Student: The target is the SseB protein N-terminal domain-containing protein from Sulfobacillus thermosulfidooxidans.

Target sequence: MDKQDNDMTRLLSALLPDETVVGNPYWALMQWKQDHLTGTLWTIPYHEHQVIPLFTSREQAEQVHLTINTPDQYVVRGLSRMHLHFVVRTASKETHFAVVDEILANGQFALTLITPQNLLARGV

Starting minibinder sequence: SKLTEEELEETRKKFRKQYEKIKEIMEEAGAPKEKIEEVKENFERFEKSPKFLEKASKYLSKPISLGEFFEMLSDYQ

Predicted structure:
């Protein structure tokens, strides 16, 4: 194995949440590529937008993870304040964030769009 | 494609610039000092590797966003 390949993914992994990070309050589905996280968050269409859904409990995120088309390509991760700052800075300018208010009986989401500014604001 | 020492140093400067962006974000977010030091140590390790810098130079030949930098780290070949 080439040590340079491991070193690059180790650097990226140091910037991303491991399994121990607790959402505060946000949890997300983060792309898993072979043996490491990429930092890219699961994105879905919502009305006229592409949105990154953020969940307010681990259980809700886990429930959704079981239902997606490519469950082996994502993992559930809590986002610390640092991780929220990174995901905001790395997301496409065209992509919006949304808080998942509830998962509807038909499997669709009730979402509330949230600006990056409000997402990063110190809330309770 | 071997890089000259001048090209290696230029790549190192561009790589260090990405670290400075990341450090600023971590400080703004109130990240623990221990975590900032961990990331710094990782960046310093990569800066000492000509092999890493030669591979990274392909991606750092032009200005890249932080998202593109993360993609570079993820898509290593």
């Amino acid at each position: 194995m080439d040590k340079q390949d491991n070193d690059m993914t180790r650097l990226l992994s140091a910037l991303l949440p491991d399994e121990t990070v607790v959402g505060n309050p946000y949890w997300a589905l983060m792309q898993w590529k072979q043996d490491h996280l990429t930092g890219t968050l699961w994105t879905i269409p919502y009305h006229e937008h592409q949105v990154i859904p953020l969940f307010t409990s681990r259980e809700q995120a886990e429930q959704v993870h079981l239902t997606i088309n490519t469950p082996d390509q994502y993992v559930v991760r809590g986002l610390s304040r640092m991780h929220l700052h990174f995901v905001v800075r790395t997301a496409s300018k065209e992509t919006h964030f949304a808080v998942v208010d509830e998962i509807l009986a038909n499997g669709q989401f009730a979402l509330t769009l949230i600006t990056p500014q409000n997402l990063l604001a110190r809330g309770v | 494609s071997k890089l000259t020492e001048e090209e290696l140093e230029e790549t190192r400067k561009k790589f260090r610039k990405q670290y400075e962006k990341i450090k600023e974000i971590m400080e703004e977010a109130g990240a623990p000092k221990e975590k900032i030091e961990e990331v710094k140590e990782n960046f310093e390790r990569f800066e000492k590797s000509p092999k890493f810098l030669e591979k990274a130079s392909k991606y750092l030949s032009k200005p890249i966003s932080l998202g593109e930098f993360f993609e570079m780290l993820s898509d290593y070949q």

Tutor: All structures and outcomes here are computational predictions, and none is confirmed by experiment.

Student: The first candidate puts F52L and L66S into the binder. What happens?

Tutor: Binder Phe52 rests on target Met8, and Leu66 on target Phe86 and Thr90. The candidate comes out far behind the start in the prediction, with no reliable placement on the target. Shrinking two hydrophobic side chains, and making one polar, probably removes support at two separate spots.

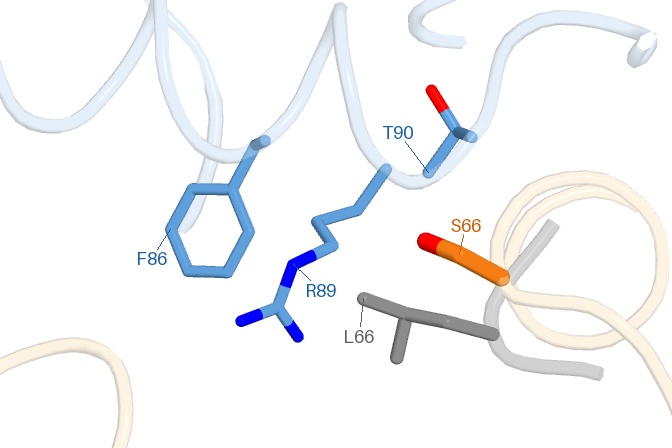
L66S is laid onto the earlier design's pose, with the old side chain gray, the new one orange, and target Phe86, Arg89 and Thr90 blue. Only one of the repeated predictions is pictured each time, with dashes for its possible hydrogen bonds; only those that persist from model to model count as bonds in the text.

Student: What about L73I and S74L, in helix 4?

Tutor: Binder Leu73 lies against target Met8, Leu11 and Leu12, while Ser74 touches target Thr38 and hydrogen-bonds through its backbone to His36. This pair is far inferior by the score. Ile73 keeps the same partners and Leu74 meets target Leu12, His36 and Thr38, but that hydrogen bond goes, as do salt bridges to target Asp2 and Lys33. The new shapes may shift how the binder sits.

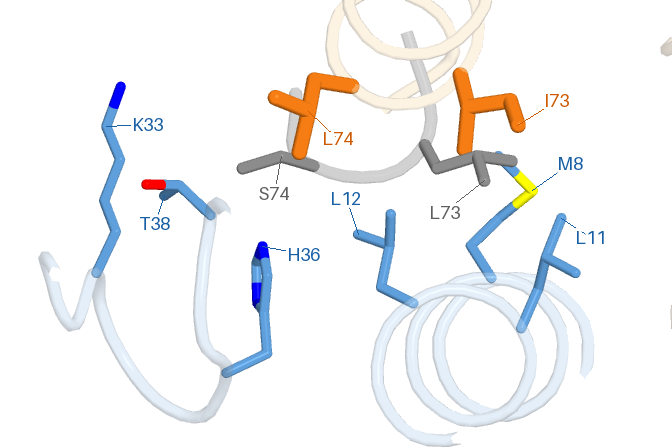
L73I and S74L are shown with target Met8, Leu11, Leu12, His36 and Thr38.

Student: And F70N with L73F?

Tutor: Binder Phe70 covers target Leu12, Leu15, Phe86 and Thr90, next to the patch under binder Leu73. The prediction puts this candidate far behind and cannot settle on a pose. A small polar amide is probably a poor substitute for a ring on this hydrophobic surface, and Phe73 may add crowding.

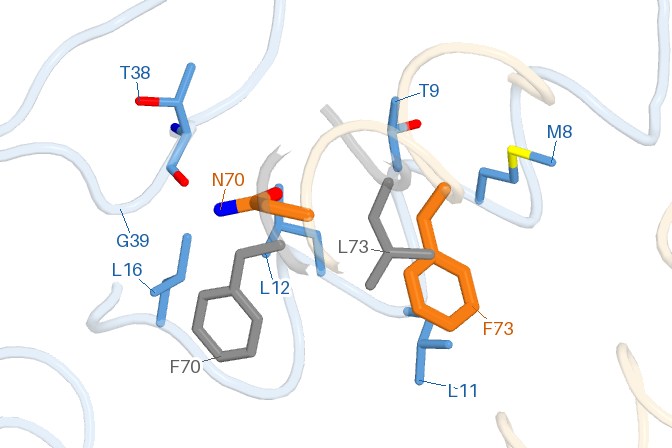
F70N and L73F are laid onto the earlier design's pose near target Met8, Leu11, Leu12 and Leu16.

Student: How do I25A and R45I fare?

Tutor: Binder Ile25, in helix 1, contacts target His85, Phe86 and Arg89. Arg45, in helix 2, sits near the like charge of target Arg10. By the score, the result is far inferior, and its placement is uncertain. Any relief of repulsion seems outweighed, perhaps because alanine covers less of the target.

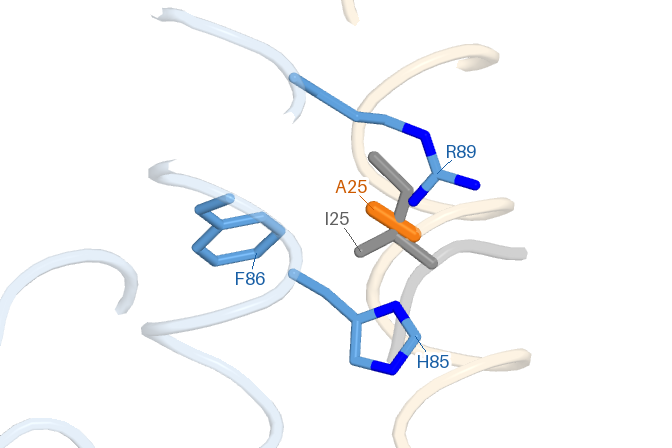
I25A appears beside target His85, Phe86 and Arg89.

Student: What do N42I and F46L do?

Tutor: In binder helix 2, Asn42 touches target Leu11, and Phe46 touches target Asp7, Met8 and Leu11. This candidate comes out ahead in the prediction and becomes the best design so far. Ile42 spans target Asp7, Arg10 and Leu11, while Leu46 retains Asp7 and Met8. Isoleucine plausibly suits the target's leucine and the carbon stem of its arginine better than an amide does, though neither mutation is tested alone.

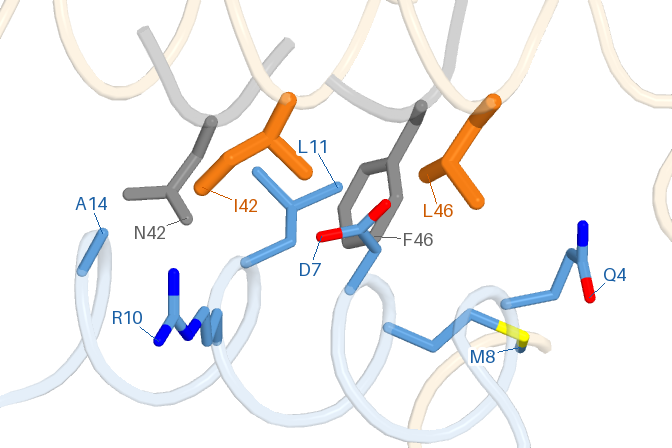
N42I and F46L are shown with target Asp7, Met8, Arg10 and Leu11.

Student: With those carried forward, what about I25W and K51R?

Tutor: Binder Ile25 sits against target His85, Phe86 and Arg89, and Lys51 forms a salt bridge with target Asp2. The pair falls far behind in the prediction. Trp25 loses target His85, Arg51 finds no steady partner, and binder Met26 leaves target Phe86. The bulky indole may push helix 1 out of position, and the missing salt bridge could matter too.

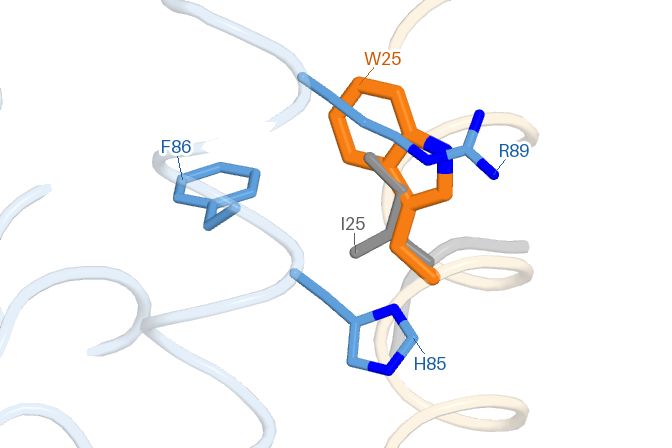
I25W is drawn with target His85, Phe86 and Arg89.

Student: And I25V with L46F?

Tutor: Binder Ile25 has those same partners, and Leu46 touches target Asp7 and Met8. The candidate is far inferior by the score. Val25 keeps its neighbours and Phe46 adds target Gln4, but binder Ala31 leaves target Met82, and binder Lys35 loses its hydrogen bond to the backbone of target Ala14. Restoring the ring may tilt helix 2, though the local contacts don't explain so large a drop.

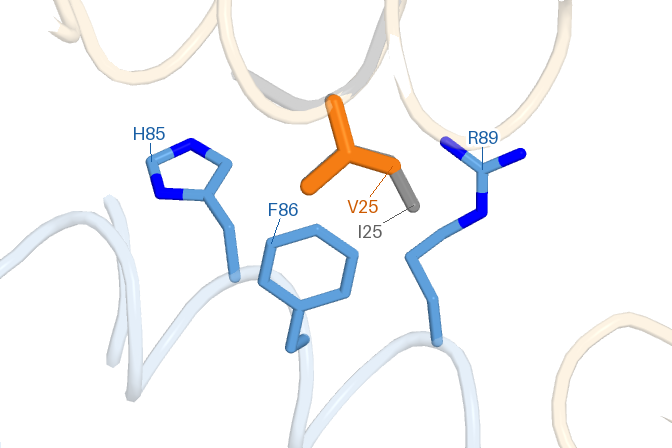
I25V appears with target His85, Phe86 and Arg89.

Student: What comes of I25T and Q77L?

Tutor: Binder Ile25 again starts on target His85, Phe86 and Arg89, while the terminal Gln77 hydrogen-bonds to target Thr9 and touches His36. This one is superior by the score, so both mutations join the best design so far. Thr25 keeps its partners and adds a hydrogen bond to target Arg89, which also gains a salt bridge from binder Glu24. Leu77 lies on target Met8 and His36. The gain may come from threonine's hydroxyl, leucine's hydrophobic contact, or both.

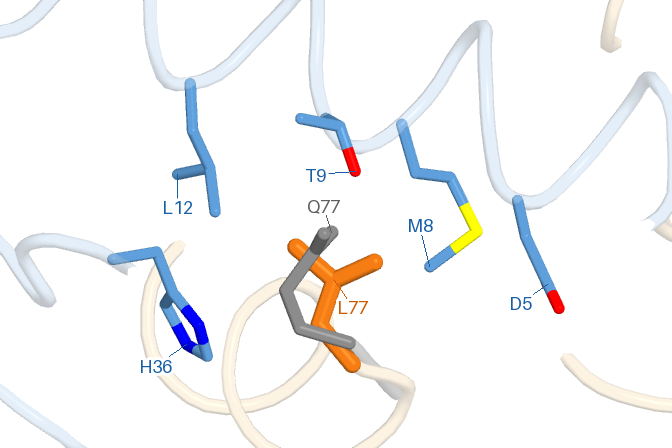
Q77L is shown near target Met8, Thr9 and His36.

Student: How about E24K and A29L?

Tutor: Binder Glu24 makes that salt bridge, and Ala29 nestles against target Met82 and His85. In the prediction, this lands far behind. Lys24 has no lasting contact. Leu29 keeps alanine's partners, but binder Thr25 loses packing against target His85 and Arg89, and binder Met26 against Phe86. Charge reversal and extra bulk could each pry helix 1 away.

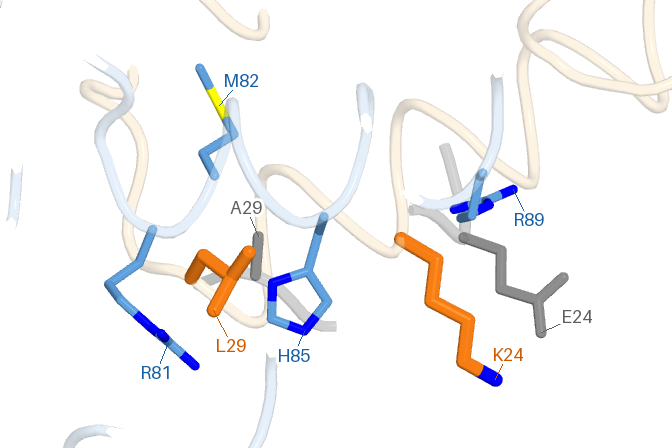
E24K and A29L are drawn with target Arg81, Met82, His85 and Arg89.

Student: What happens with A29Q and R45L?

Tutor: Binder Ala29 touches target Met82 and His85, and Arg45 now forms a salt bridge with target Asp7 while staying near Arg10. The candidate is far inferior by the score, with no dependable arrangement. Glutamine may be too large here, and leucine cannot pair with aspartate. An arginine near a like charge can still be useful.

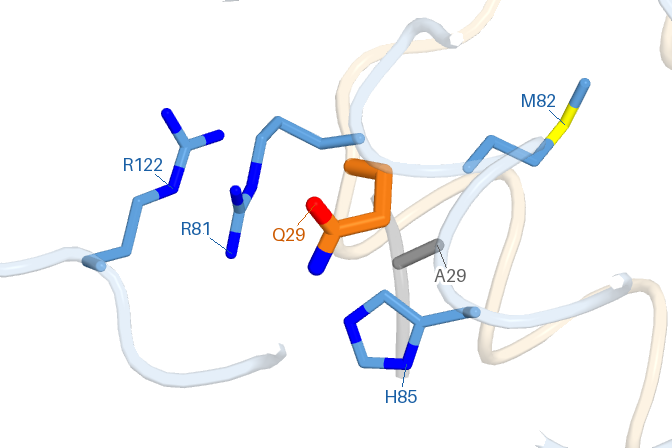
A29Q appears near target Arg81, Met82 and His85.

Student: And I22Y with K35M?

Tutor: Binder Ile22 contacts target Leu15 and Phe86. Lys35 hydrogen-bonds to the backbone of target Ala14 and touches Met82. These mutations come out far behind in the prediction, which leaves the pose unresolved. Tyrosine may overfill a hydrophobic spot, and methionine lacks lysine's hydrogen-bond donor.

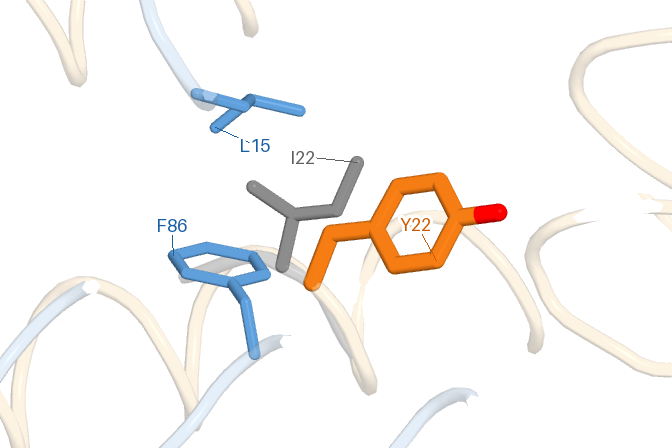
I22Y is shown with target Leu15 and Phe86.

Student: What about K35I and F52I?

Tutor: Binder Lys35 has the contacts just described, and Phe52, in helix 3, rests on target Met8. The result is inferior by the score. Ile35 keeps target Met82 without the hydrogen bond, Ile52 trades target Met8 for Gln4, and binder Ser49 loses its hydrogen bond to that glutamine. Both the polar links and the cover over Met8 probably count.

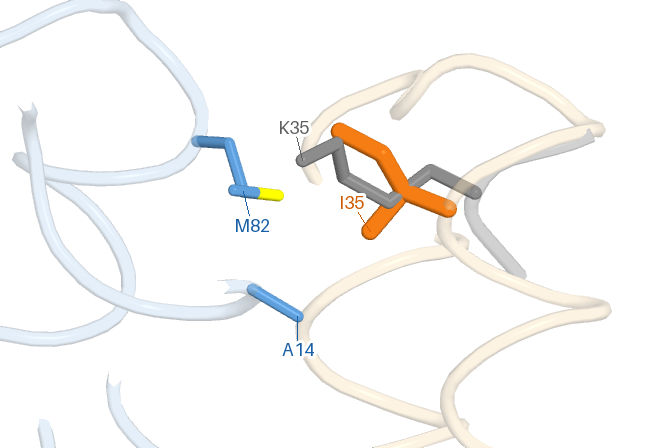
K35I is drawn beside target Ala14 and Met82.

Student: How do V39F and L73F turn out?

Tutor: Binder Val39 touches target Leu11, and Leu73 touches target Met8, Leu11 and Leu12. The prediction places the candidate far behind, without a trustworthy pose. Two added rings around the same target leucine probably need more room than there is.

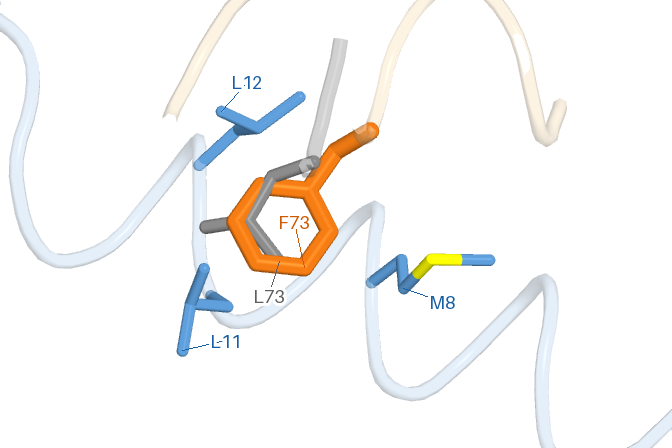
L73F appears with target Met8, Leu11 and Leu12.

Student: And E38L with V39I?

Tutor: Binder Glu38 only grazes target Ala14, and Val39 sits on target Leu11. The candidate is about level by the score, so neither mutation is kept. Leu38 merely brushes target Arg10 and Ala14, while Ile39 reaches target Leu15 as well as Leu11. A little growth seems tolerated, but an added contact need not bring a gain.

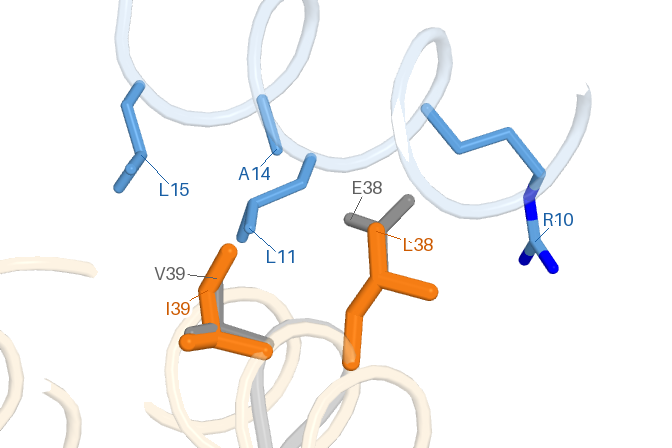
E38L and V39I are shown with target Arg10, Leu11, Ala14 and Leu15.

Student: What do E24Y and A29L give?

Tutor: Binder Glu24 pairs with target Arg89, and Ala29 lies against target Met82 and His85. By the score, this is far inferior. Tyr24 holds no steady contact, Leu29 adds target Arg81, and binder Thr25 and Met26 lose the same packing as with E24K and A29L. That repetition suggests leucine acts as a wedge, but both candidates also remove the salt bridge, so the causes stay entangled.

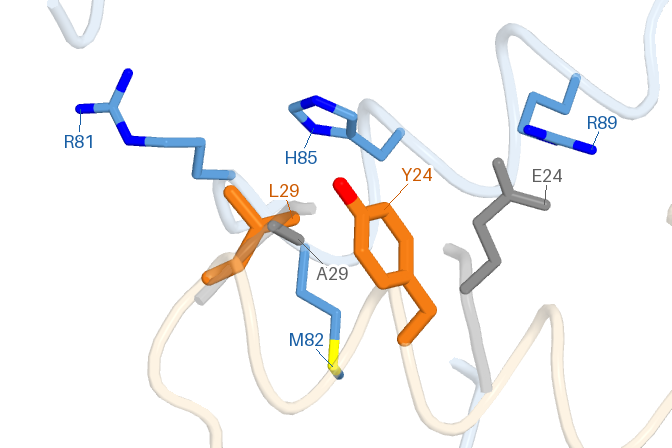
E24Y and A29L appear beside target Arg81, Met82, His85 and Arg89.

Student: How about E5P and Y76L?

Tutor: Binder Glu5, early in helix 1, has no regular target partner, and Tyr76, in helix 4, touches target Met8. The pair comes out ahead in the prediction and is carried forward in the best design so far. Pro5 also stays off the target, and Leu76 still touches Met8. The contacts don't explain the gain or show which mutation supplies it.

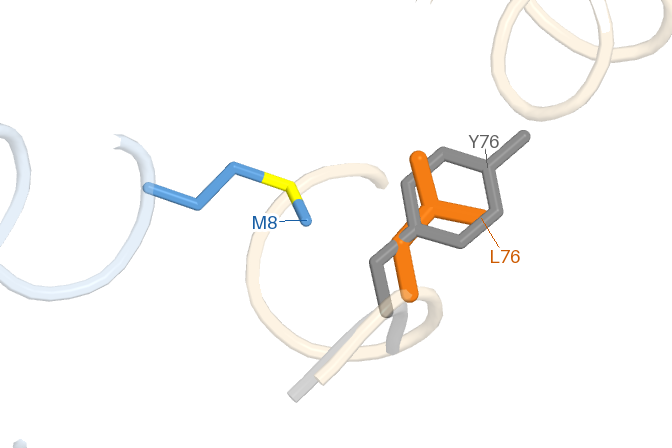
Y76L is drawn with target Met8.

Student: What happens with K35Y and L77H?

Tutor: Binder Lys35 touches target Ala14 and hydrogen-bonds to its backbone, while Leu77 now lies on target Asp5, Met8 and His36. This candidate is inferior by the score. Tyr35 preserves the hydrogen bond and adds target Met82. His77 hydrogen-bonds to target Thr9 and His36 and touches Leu12, but leaves Asp5 and Met8. New hydrogen bonds compete with water and may not repay the lost hydrophobic contact, though tyrosine could also be responsible.

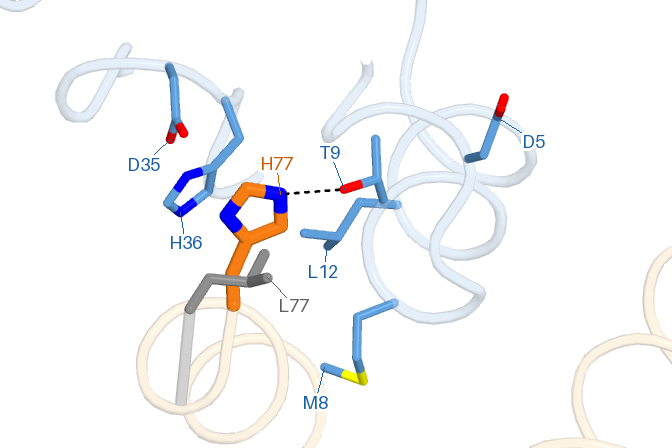
L77H is shown with target Asp5, Met8, Thr9, Leu12 and His36.

Student: And F52N with F70T?

Tutor: Binder Phe52 contacts target Gln4 and Met8, and Phe70 spans target Leu12, Leu15, Leu16, Phe86 and Thr90. The candidate ends up far behind in the prediction. Asn52 retains only target Met8, and Thr70 gives up the whole patch for a hydrogen bond to the backbone of target Thr38. As with F70N, a small polar residue probably leaves that surface poorly covered.

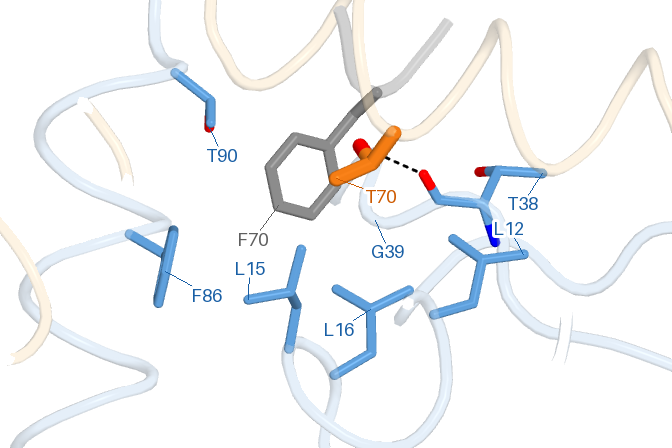
F70T appears with target Leu12, Leu15, Leu16, Thr38, Phe86 and Thr90.

Student: Which design is best overall?

Tutor: The one carrying E5P, I25T, N42I, F46L, Y76L and Q77L. It is far superior to the start by the score, and its interface is predicted with confidence.

Final sequence: SKLTPEELEETRKKFRKQYEKIKETMEEAGAPKEKIEEVKEIFERLEKSPKFLEKASKYLSKPISLGEFFEMLSDLL

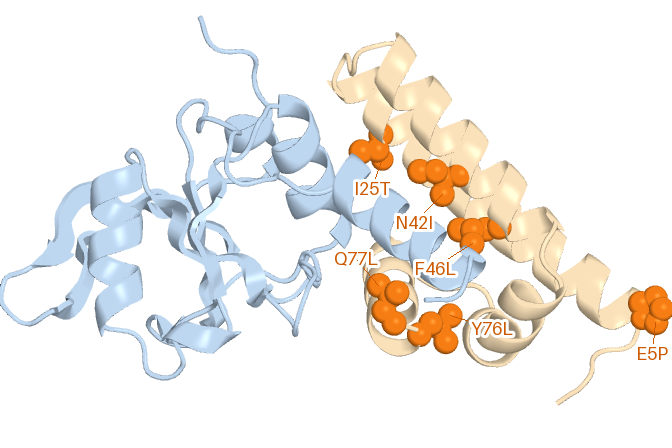
The whole final complex shows the target in pale blue and the binder in pale orange, with side chains that differ from the start as orange spheres.

Student: So what does this target want from a binder?

Tutor: The predictions favor closely fitted hydrophobic cover over target Met8, Leu11, Leu12, Leu15 and Phe86. On the binder, that means a large nonpolar ring at Phe70, another at Phe52, and aliphatic side chains at Ile22, Met26, Val39, Ile42, Leu46, Leu66, Leu73, Leu76 and Leu77. Around this core, they favor a small Ala29 against target Met82 and His85, and well-placed polar groups: binder Thr25 for target Arg89, binder Lys35 for the backbone of target Ala14, and binder Arg45 for target Asp7. Keeping binder Glu24 is also favored, although its salt bridge is not a steady feature of the final model.

They disfavor candidates with small polar residues at binder positions 66 or 70, replacements for Phe52 or Leu73, added bulk at 29, or aromatic rings at 22, 25 or 39. Since every mutation comes paired with another, each of these preferences remains an inference.